# Designing a minibinder against a Massilia 3-keto-disaccharide hydrolase domain protein

The target is a protein from Massilia that contains a 3-keto-disaccharide hydrolase domain.

Target sequence: MVKLTELCSIFASVALLAGCASQGVRPFDNAGELELVSAPGIDPSTVWSRGADGVVKVSGKPAGYIATRASYVNYRMHVEWRWPGKPGNAGVLLHVASGPKDGAWPLSLQVQTKHGFAGDILPMAGAGFAEPLTTAPGAYPAIKGHTGPDSERLVGEWNSADILARDGVIEVSVNGVPQNRVSAVKPAAGRIGFQLEGVPYELRNITITPID

The binder is a helical minibinder of 72 residues.

Starting binder sequence: VDDLEEYAEELREQLDTPMEVLHALNARRRASSDGARRRRLSRIMRRAAERYARDQGIDPEAYGAMIMRGFA

Predicted complex (target, then binder):
């Protein structure tokens, strides 16, 4: 009896680990996983497209965001981005709640990808965390600045971020360098988004790996 | 003459994106204690969102409504 229960748990654990750990979710590899959150009637193929080489071209227009349909609570995320032309503003939106609540922007925690600011964390539309902001009270946007040595690469080069979200903590590394950490995050779970704020950019190698 | 229209044009010249302009206008709107000024800023914001939508070839009324709901 106990051995059969242990065997079932072992098989279930092994199957889950093999399925989750080896692949992770690759949201841009499945057209049904993503939606555009913007004005009605916009064809998503005008906003992003994935080429045969796995590079996603994002127009940055109109202002809004691309979001996963699934929600995540504890996860690791890897993302790579590049500014192929002029540098601009974008971001990875974490723990996205439904609907915009600040113009085009949702309740979320942003990991900044704006050129010059990679790894900053922004509490969007009423999101929060325990650590103090680096911006003055009332400043827009509100920012907790990255604190590691500057690790952002030049315009035209690929940047990477590795994000760990677990138990209300978000940790961010940029190009292998720890840059930011916030705790007691609110919301503690939600969808993952990609901000559209005017300038085209490219994405690649995006994975979201749920953990425990 | 209160030149909120000129202020909005200055923001478009100074800021990088239409959403930054809209956020700055909304900050001014939220700071105003005057209902008429708030309504005027709402109209200016709505027109700015519709202008951006027209420039992008998307439905200005639908986009403007979405943006204003986000600031409600």
């Amino acid at each position: 009896m106990v051995k059969l229960t242990e065997l079932c748990s072992i098989f279930a654990s092994v199957a889950l680990l093999a399925g989750c750990a080896s692949q992770g979710v690759r949201p841009f590899d499945n057209a049904g996983e993503l939606e555009l959150v913007s004005a009605p009637g916009i064809d998503p193929s005008t906003v992003w497209s994935r080429g045969a080489d796995g590079v996603v071209k994002v127009s940055g227009k109109p202002a809004g965001y691309i979001a996963t349909r699934a929600s995540y609570v504890n996860y690791r995320m890897h993302v790579e981005w590049r500014w192929p032309g002029k540098p601009g503003n974008a971001g990875v939106l974490l723990h996205v709640a439904s609907g915009p609540k600040d113009g085009a922007w949702p309740l979320s925690l942003q990991v900044q990808t704006k050129h010059g600011f990679a790894g900053d964390i922004l509490p969007m539309a009423g999101a929060g965390f325990a650590e103090p902001l680096t911006t003055a009270p009332g400043a827009y946007p509100a920012i907790k600045g990255h604190t590691g040595p500057d690790s952002e690469r030049l315009v035209g080069e690929w940047n990477s971020a590795d994000i760990l979200a677990r138990d209300g903590v978000i940790e961010v590394s940029v190009n292998g360098v720890p840059q930011n950490r916030v705790s007691a995050v609110k919301p503690a779970a939600g969808r993952i988004g990609f901000q559209l704020e005017g300038v085209p950019y490219e994405l690649r190698n995006i994975t979201i790996t749920p953990i425990d | 003459v209160d030149d909120l229209e000129e202020y909005a044009e200055e923001l478009r010249e100074q800021l990088d994106t239409p959403m930054e302009v809209l956020h700055a206008l909304n900050a001014r709107r939220r700071a105003s204690s005057d209902g008429a000024r708030r309504r005027r800023l709402s109209r200016i914001m709505r027109r700015a969102a519709e202008r951006y939508a027209r420039d992008q070839g998307i439905d200005p009324e639908a986009y403007g409504a979405m943006i204003m709901r986000g600031f409600a």

The site consists mostly of loops. Target residues V37 to I42 and K61 to G64 offer largely small or nonpolar side chains, while the target's P100 to W105 loop, Y140 and E197 add aromatic rings and charges. The binder meets this surface mainly with helices 2 and 4. All structures and binding outcomes here are computed predictions, not measurements.

Each design is made from the current lead, the best binder so far, and compared with it. Mutations always refer to the binder, and target residues are identified as such.

## Design 1: Y52F, M66G and I67P

Together, Y52F, M66G and I67P are expected to weaken the complex. In the starting design, Y52 in helix 3 hydrogen-bonds to the backbone of target A63, while M66 and I67 in helix 4 rest against target S38 and A104. Phenylalanine lacks the hydroxyl for that bond, and glycine and proline both tend to destabilize helices. The variant cannot be placed reliably on the target, so these explanations are inferences. The starting design remains the current lead.

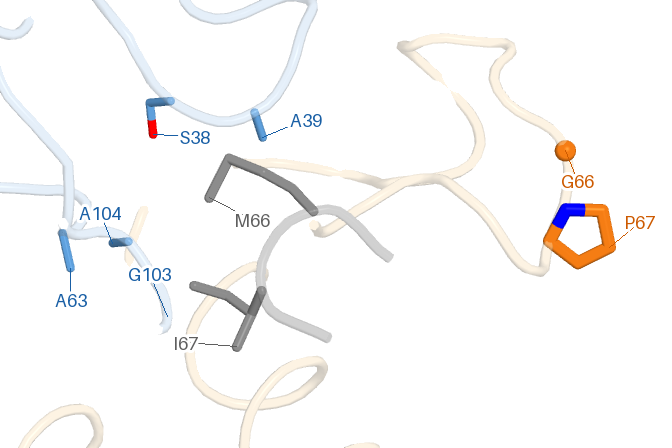
I67P and M66G overlaid on the earlier pose near target S38, A63 and A104, with old side chains gray, new ones orange and target residues blue. The close-ups each come from a single predicted structure, whose polar contacts are dashed; only those that persist from model to model count as bonds in the text.

## Design 2: M19L and Q56D

Against the current lead, the M19L and Q56D variant loses on predicted affinity. M19 in helix 2 lies against target A63, G103, A104 and W105. Leucine is also nonpolar, but its branched shape may fit less well than flexible methionine. Q56 in helix 3 only grazes target K61, and the variant's position is too uncertain to show whether aspartate pairs with that lysine. Neither mutation is kept.

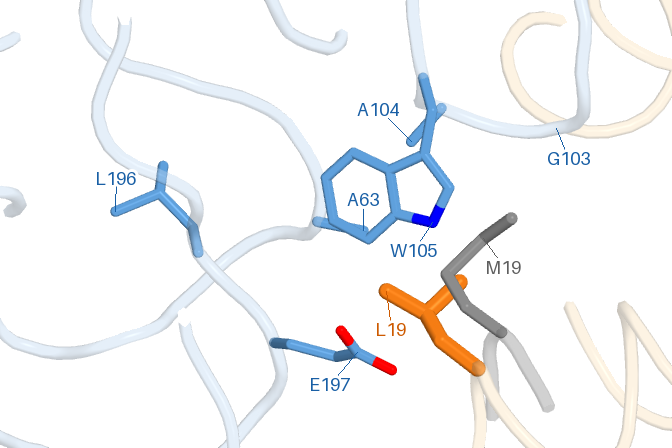
M19L beside target A63, G103, A104 and W105.

## Design 3: A24R and G70R

The A24R and G70R variant is predicted to be a much stronger binder than the current lead. A24 in helix 2 has no lasting contact, whereas arginine reaches the backbone of target Y140 and forms a hydrogen bond. In helix 4, R70 preserves glycine's backbone hydrogen bonds to target D102 and G103 and adds packing against target P100, K101 and G103.

Elsewhere, binder H23 gains a bond to the backbone of target D102, and binder Y63 loses its bond to target A63. The added reach of the arginines plausibly outweighs such losses, though their contributions cannot be separated. This design becomes the current lead.

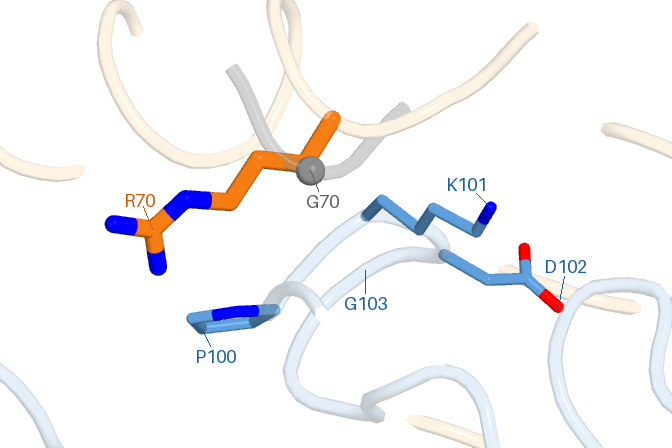
G70R beside target P100, K101, D102 and G103.

## Design 4: E20Q, Y52L and I58V

In the model, E20Q, Y52L and I58V make the binder less sticky toward the target. Leucine gives up Y52's hydrogen bond and packing at target A63, and binder M19 also loses touch with that residue. Valine at loop position 58 retains the contacts with target A39, I42 and P62, and position 20 stays peripheral. Binder D16 gains a salt bridge to target K114, and binder Q56 bonds to target A63, but these apparently do not compensate. The current lead stands.

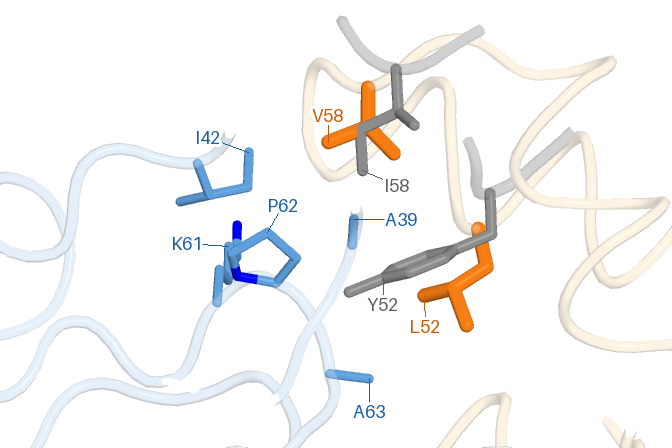
I58V and Y52L near target A39, I42, P62 and A63.

## Design 5: E20N and I67R

The E20N and I67R variant shows much poorer predicted binding. In the current lead, E20 only brushes target Y140, P141 and E197, and I67 lightly touches target G103 and A104. Arginine may be too long and polar for that small, uncharged patch. With no dependable model of the new complex, the slight original contacts leave the size of the drop unexplained. Both mutations are discarded.

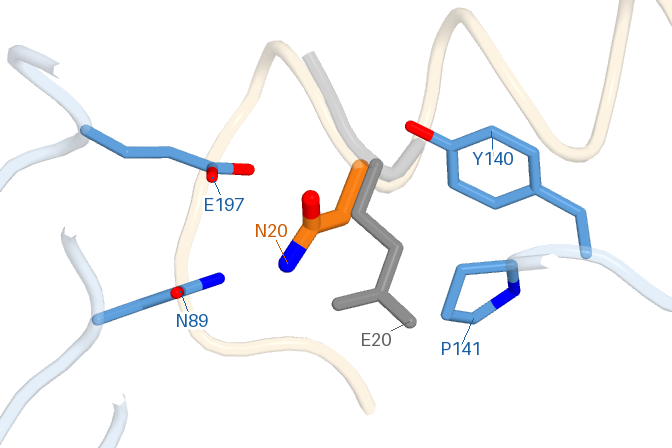
E20N overlaid on the earlier pose near target N89, Y140, P141 and E197.

## Design 6: T17D, Y52F and I58L

The combination of T17D, Y52F and I58L is expected to weaken the complex greatly. T17, in a loop, hydrogen-bonds to target E197, so aspartate would bring like charges together. Y52F removes the hydroxyl available to target A63, and I58L reshapes the side chain lying against target A39, I42 and P62. Any of these could contribute, since the variant finds no convincing binding position. The current lead is unchanged.

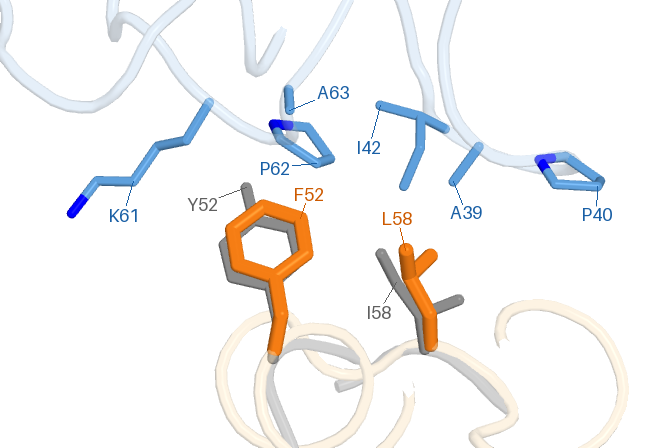
I58L and Y52F overlaid on the earlier pose near target A39, I42, P62 and A63.

## Design 7: E20D, H23Q and R24M

Against the current lead, the E20D, H23Q and R24M variant loses heavily on predicted affinity. All three positions lie in helix 2. H23 hydrogen-bonds to target D102 and Y140 and nestles against target W105. Glutamine can form hydrogen bonds but lacks the flat ring, methionine cannot reproduce R24's bond to target Y140, and aspartate shortens an already marginal E20. The variant's placement is unresolved, so these losses are inferred. None of the mutations is kept.

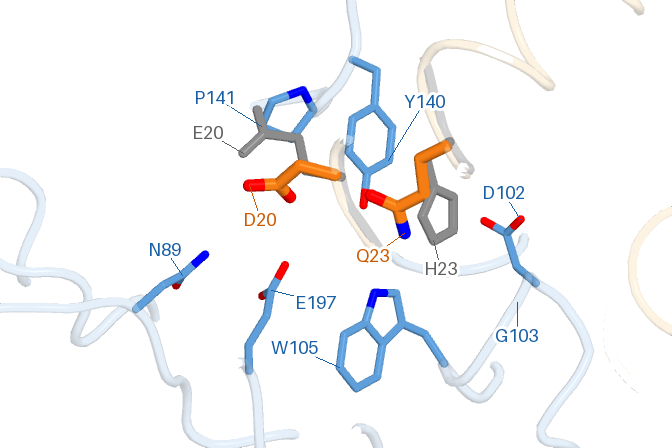
H23Q and E20D overlaid on the earlier pose near target D102, W105, Y140 and E197.

## Design 8: T17S, M66W and R70S

The T17S, M66W and R70S variant is probably a far stronger binder than the current lead, according to the model. M66 touches only target P40. Tryptophan instead spreads across target V37, S38, A39, P100 and A104 and hydrogen-bonds to the backbone of target S38. Its broad ring seems well suited to bridging these two stretches of the target.

S70 retains arginine's packing against target P100, K101 and G103 and bonds to the backbone of target G103, so these contacts do not require a long, charged side chain. S17 gives up the hydrogen bond to target E197. The binder shifts, restoring its Y63 bond to target A63 and loosening its H23 bonds. Tryptophan makes the most visible gain, but it is not tested alone. This design becomes the current lead.

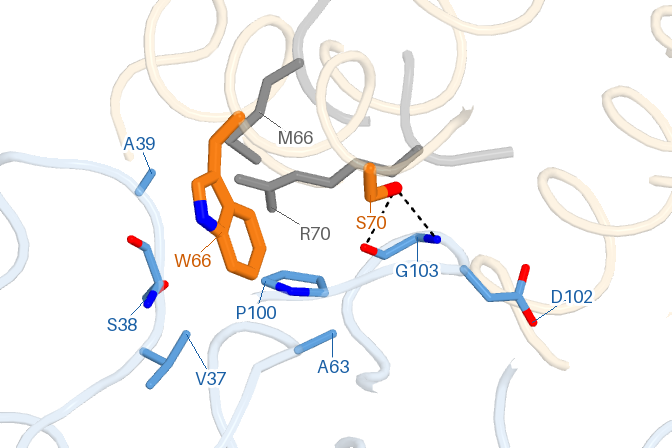
R70S and M66W near target V37, S38, A39, P100 and G103.

## Design 9: R24A, W66M and S70G

R24A, W66M and S70G are predicted to make the binder much less sticky. They restore three starting residues, leaving only T17S. Methionine reaches target S38 and P100 but loses the rest of tryptophan's footprint and its hydrogen bond. Glycine makes a backbone bond to target D102 but lacks serine's packing, and alanine loses R24's now faint contact with target G138 and Y140. The reduced coverage by helix 4 is a likely cause. The current lead is retained.

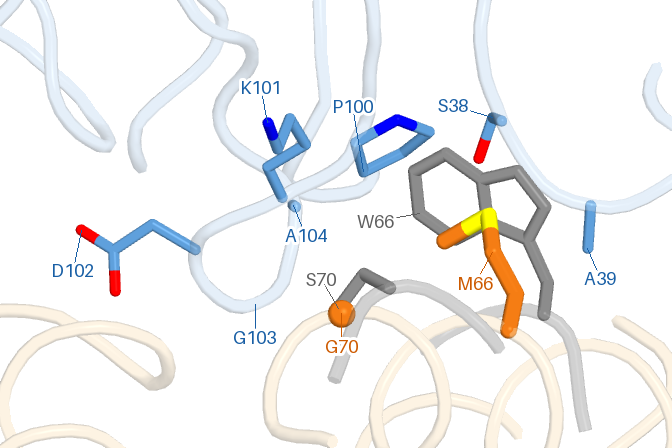
W66M and S70G near target S38, A39, P100, D102 and A104.

## Design 10: M19K, Y63P and S70A

The M19K, Y63P and S70A variant shows far poorer computed binding. Lysine puts a charge where M19 meets target A63, A104 and W105. Proline is likely to distort helix 4 and removes the Y63 ring, which lies against target A39 and P62 and bonds to the backbone of target A63. Alanine removes the hydroxyl of S70. No trustworthy complex emerges to distinguish these effects, and the variant is set aside.

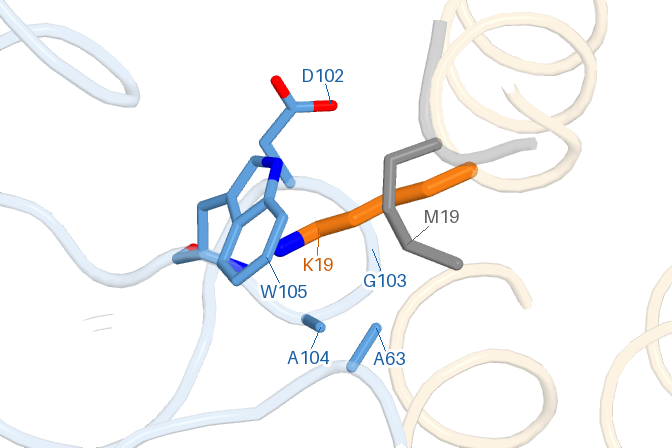
M19K overlaid on the earlier pose near target A63, G103, A104 and W105.

## Design 11: I58E, Y63H and I67W

Together, I58E, Y63H and I67W are expected to weaken the complex substantially. Glutamate loses I58's contact with target P62. Histidine touches target A39 and I42 but lacks tyrosine's hydrogen bond, and W67 meets target A63 in place of target G103 and A104. The binder shifts, and its W66 loses both target V37 and the bond to target S38. Extra bulk at position 67 may be displacing the neighboring contacts. The current lead stays.

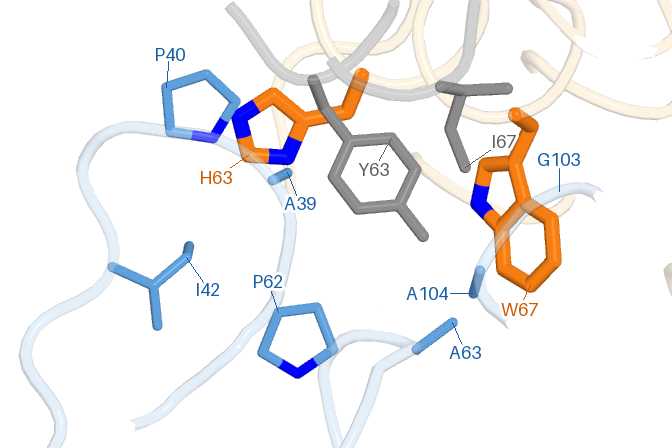
Y63H and I67W near target A39, I42, P62, A63 and A104.

## Design 12: M19I and S70L

Against the current lead, the M19I and S70L variant loses by a wide margin on predicted affinity. I19 keeps most of methionine's partners but trades target G103 for target E197. L70 still meets target P100 and G103 but loses target K101. Binder Y63 also loses its hold on target P62 and A63, and binder E20 approaches the like charge of target E197. The branched side chains may seat the helices less well, although the changes at the mutated positions look modest. Neither is carried forward.

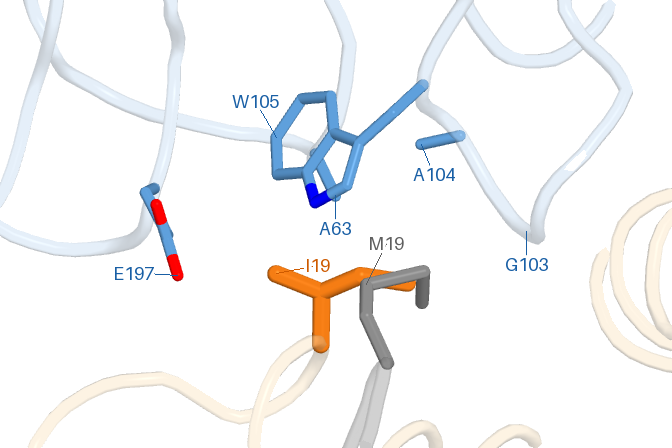
M19I beside target A63, G103, A104, W105 and E197.

## Design 13: S17D, R24V and A62G

The S17D, R24V and A62G variant is predicted to be a much weaker binder than the current lead. D17 sits close to target E197, where repulsion is a plausible penalty, consistent with design 6. V24 makes no lasting contact, and G62 only skims target A39. Valine and glycine also favor helices less than the residues they replace, and binder M19 loses contact with target G103 and A104. The variant is dropped.

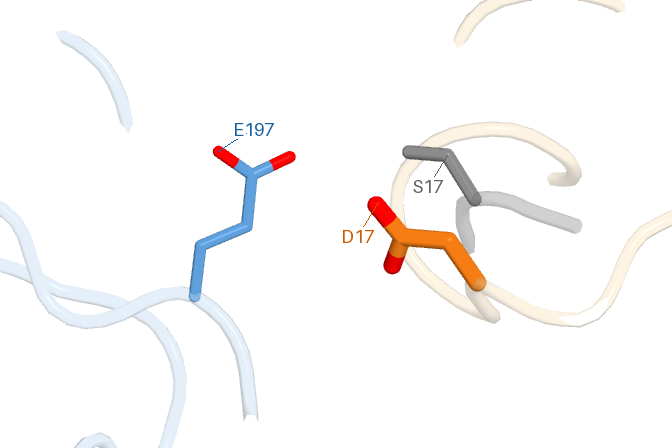
S17D beside target E197.

## Design 14: M19N and Y63V

In the model, M19N and Y63V leave the binder far less sticky. Asparagine is short and polar, probably a poor match for the surface that M19 covers around target A104 and W105. Valine has neither tyrosine's reach across target A39 and P62 nor its hydroxyl. The variant cannot be positioned with any certainty, and the current lead is kept.

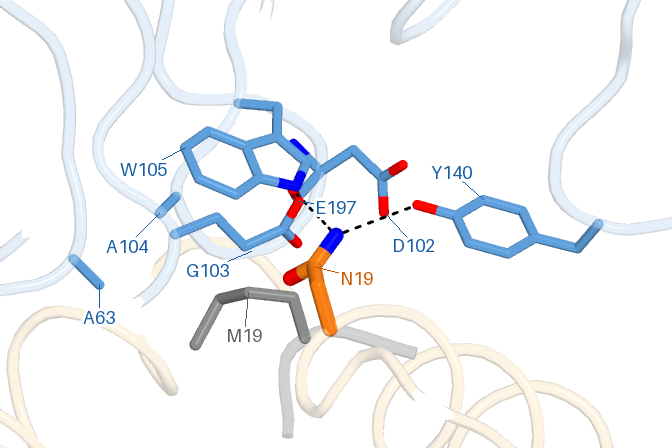
M19N near target A63, G103, A104 and W105.

## Design 15: E6A, I44V and Y63F

The E6A, I44V and Y63F variant shows poorer predicted binding. Positions 6 and 44, in helices 1 and 3, stay clear of the target. F63 still touches target A39 but loses target P62 and the hydrogen bond to target A63. Binder M19 also loses contacts, although binder H23 gains hydrogen bonds. The result suggests that the tyrosine hydroxyl matters, but the distant mutations could affect the binder's fold. None is adopted.

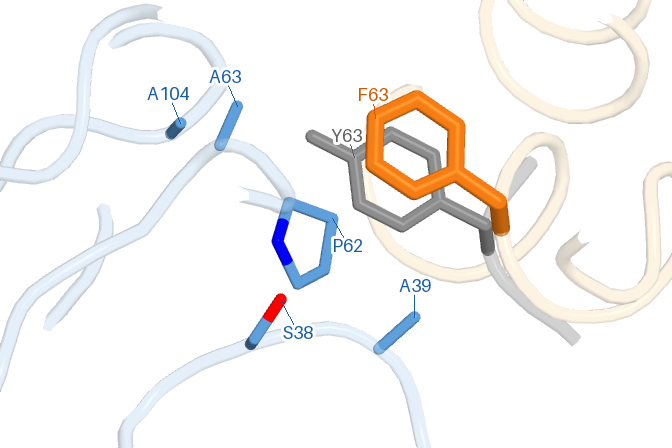
Y63F near target A39, P62 and A63.

## Design 16: E20R, H23N and Y63R

E20R, H23N and Y63R are expected to weaken the complex sharply. In the current lead, E20 rests against target Y140, while H23 contacts the same ring and bonds to target D102. R20 might attract target E197, but N23 and R63 both remove rings that fit against the target. The model gives no reliable arrangement in which to check this trade, and the current lead stands.

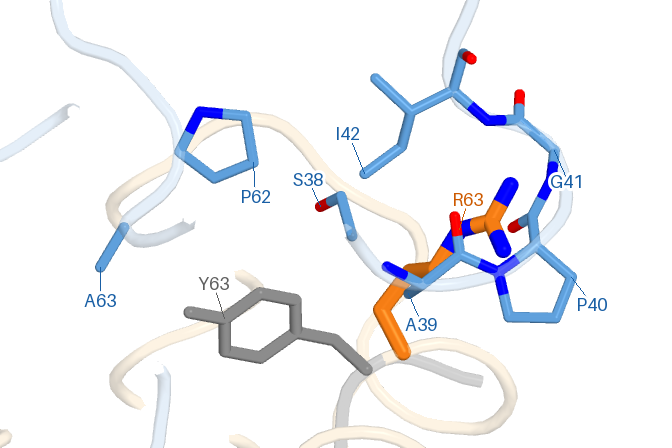
Y63R overlaid on the earlier pose near target A39, P62 and A63.

## The resulting binder

Design 8 is the best overall. It differs from the start by T17S, A24R, M66W and G70S, is predicted to bind far better, and has a confidently modeled interface.

Final binder sequence: VDDLEEYAEELREQLDSPMEVLHRLNARRRASSDGARRRRLSRIMRRAAERYARDQGIDPEAYGAWIMRSFA

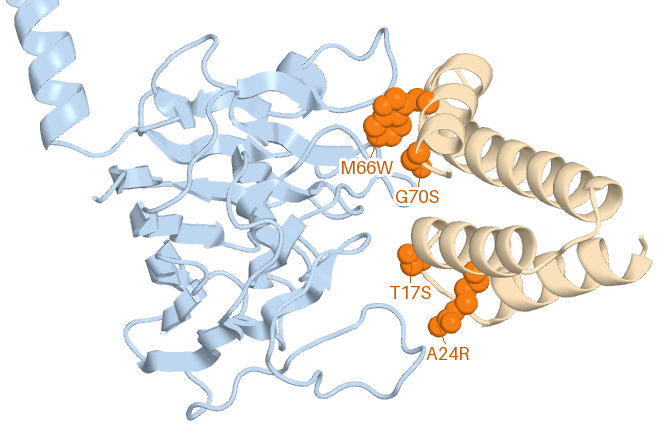
The whole final complex, with the target pale blue, the binder pale orange and side chains that differ from the start as orange spheres.

## What this target wants from a binder

The predictions favor broad packing across the target's loops, secured by hydrogen bonds to exposed backbone. Because every design changes several residues, preferences at single positions remain inferences.

On binder helix 4, the favored residues are tryptophan at 66, spanning target V37 to A39, P100 and A104, and tyrosine at 63, offering a ring to target P62 and a hydroxyl to target A63. Isoleucine at 67 and serine at 70, with the adjacent F71, cover the target's P100 to A104 stretch. On helix 2, the predictions favor flexible, nonpolar methionine at 19 against target A104 and W105, and histidine at 23 between target D102 and Y140. Binder I58 adds nonpolar contact with target P62, while R24 is retained but touches the target only lightly.

The predictions disfavor aspartate at 17 near target E197, polar or branched replacements for M19, and loss of H23 or Y63. They also argue against proline within helix 4 and large or charged side chains at 67.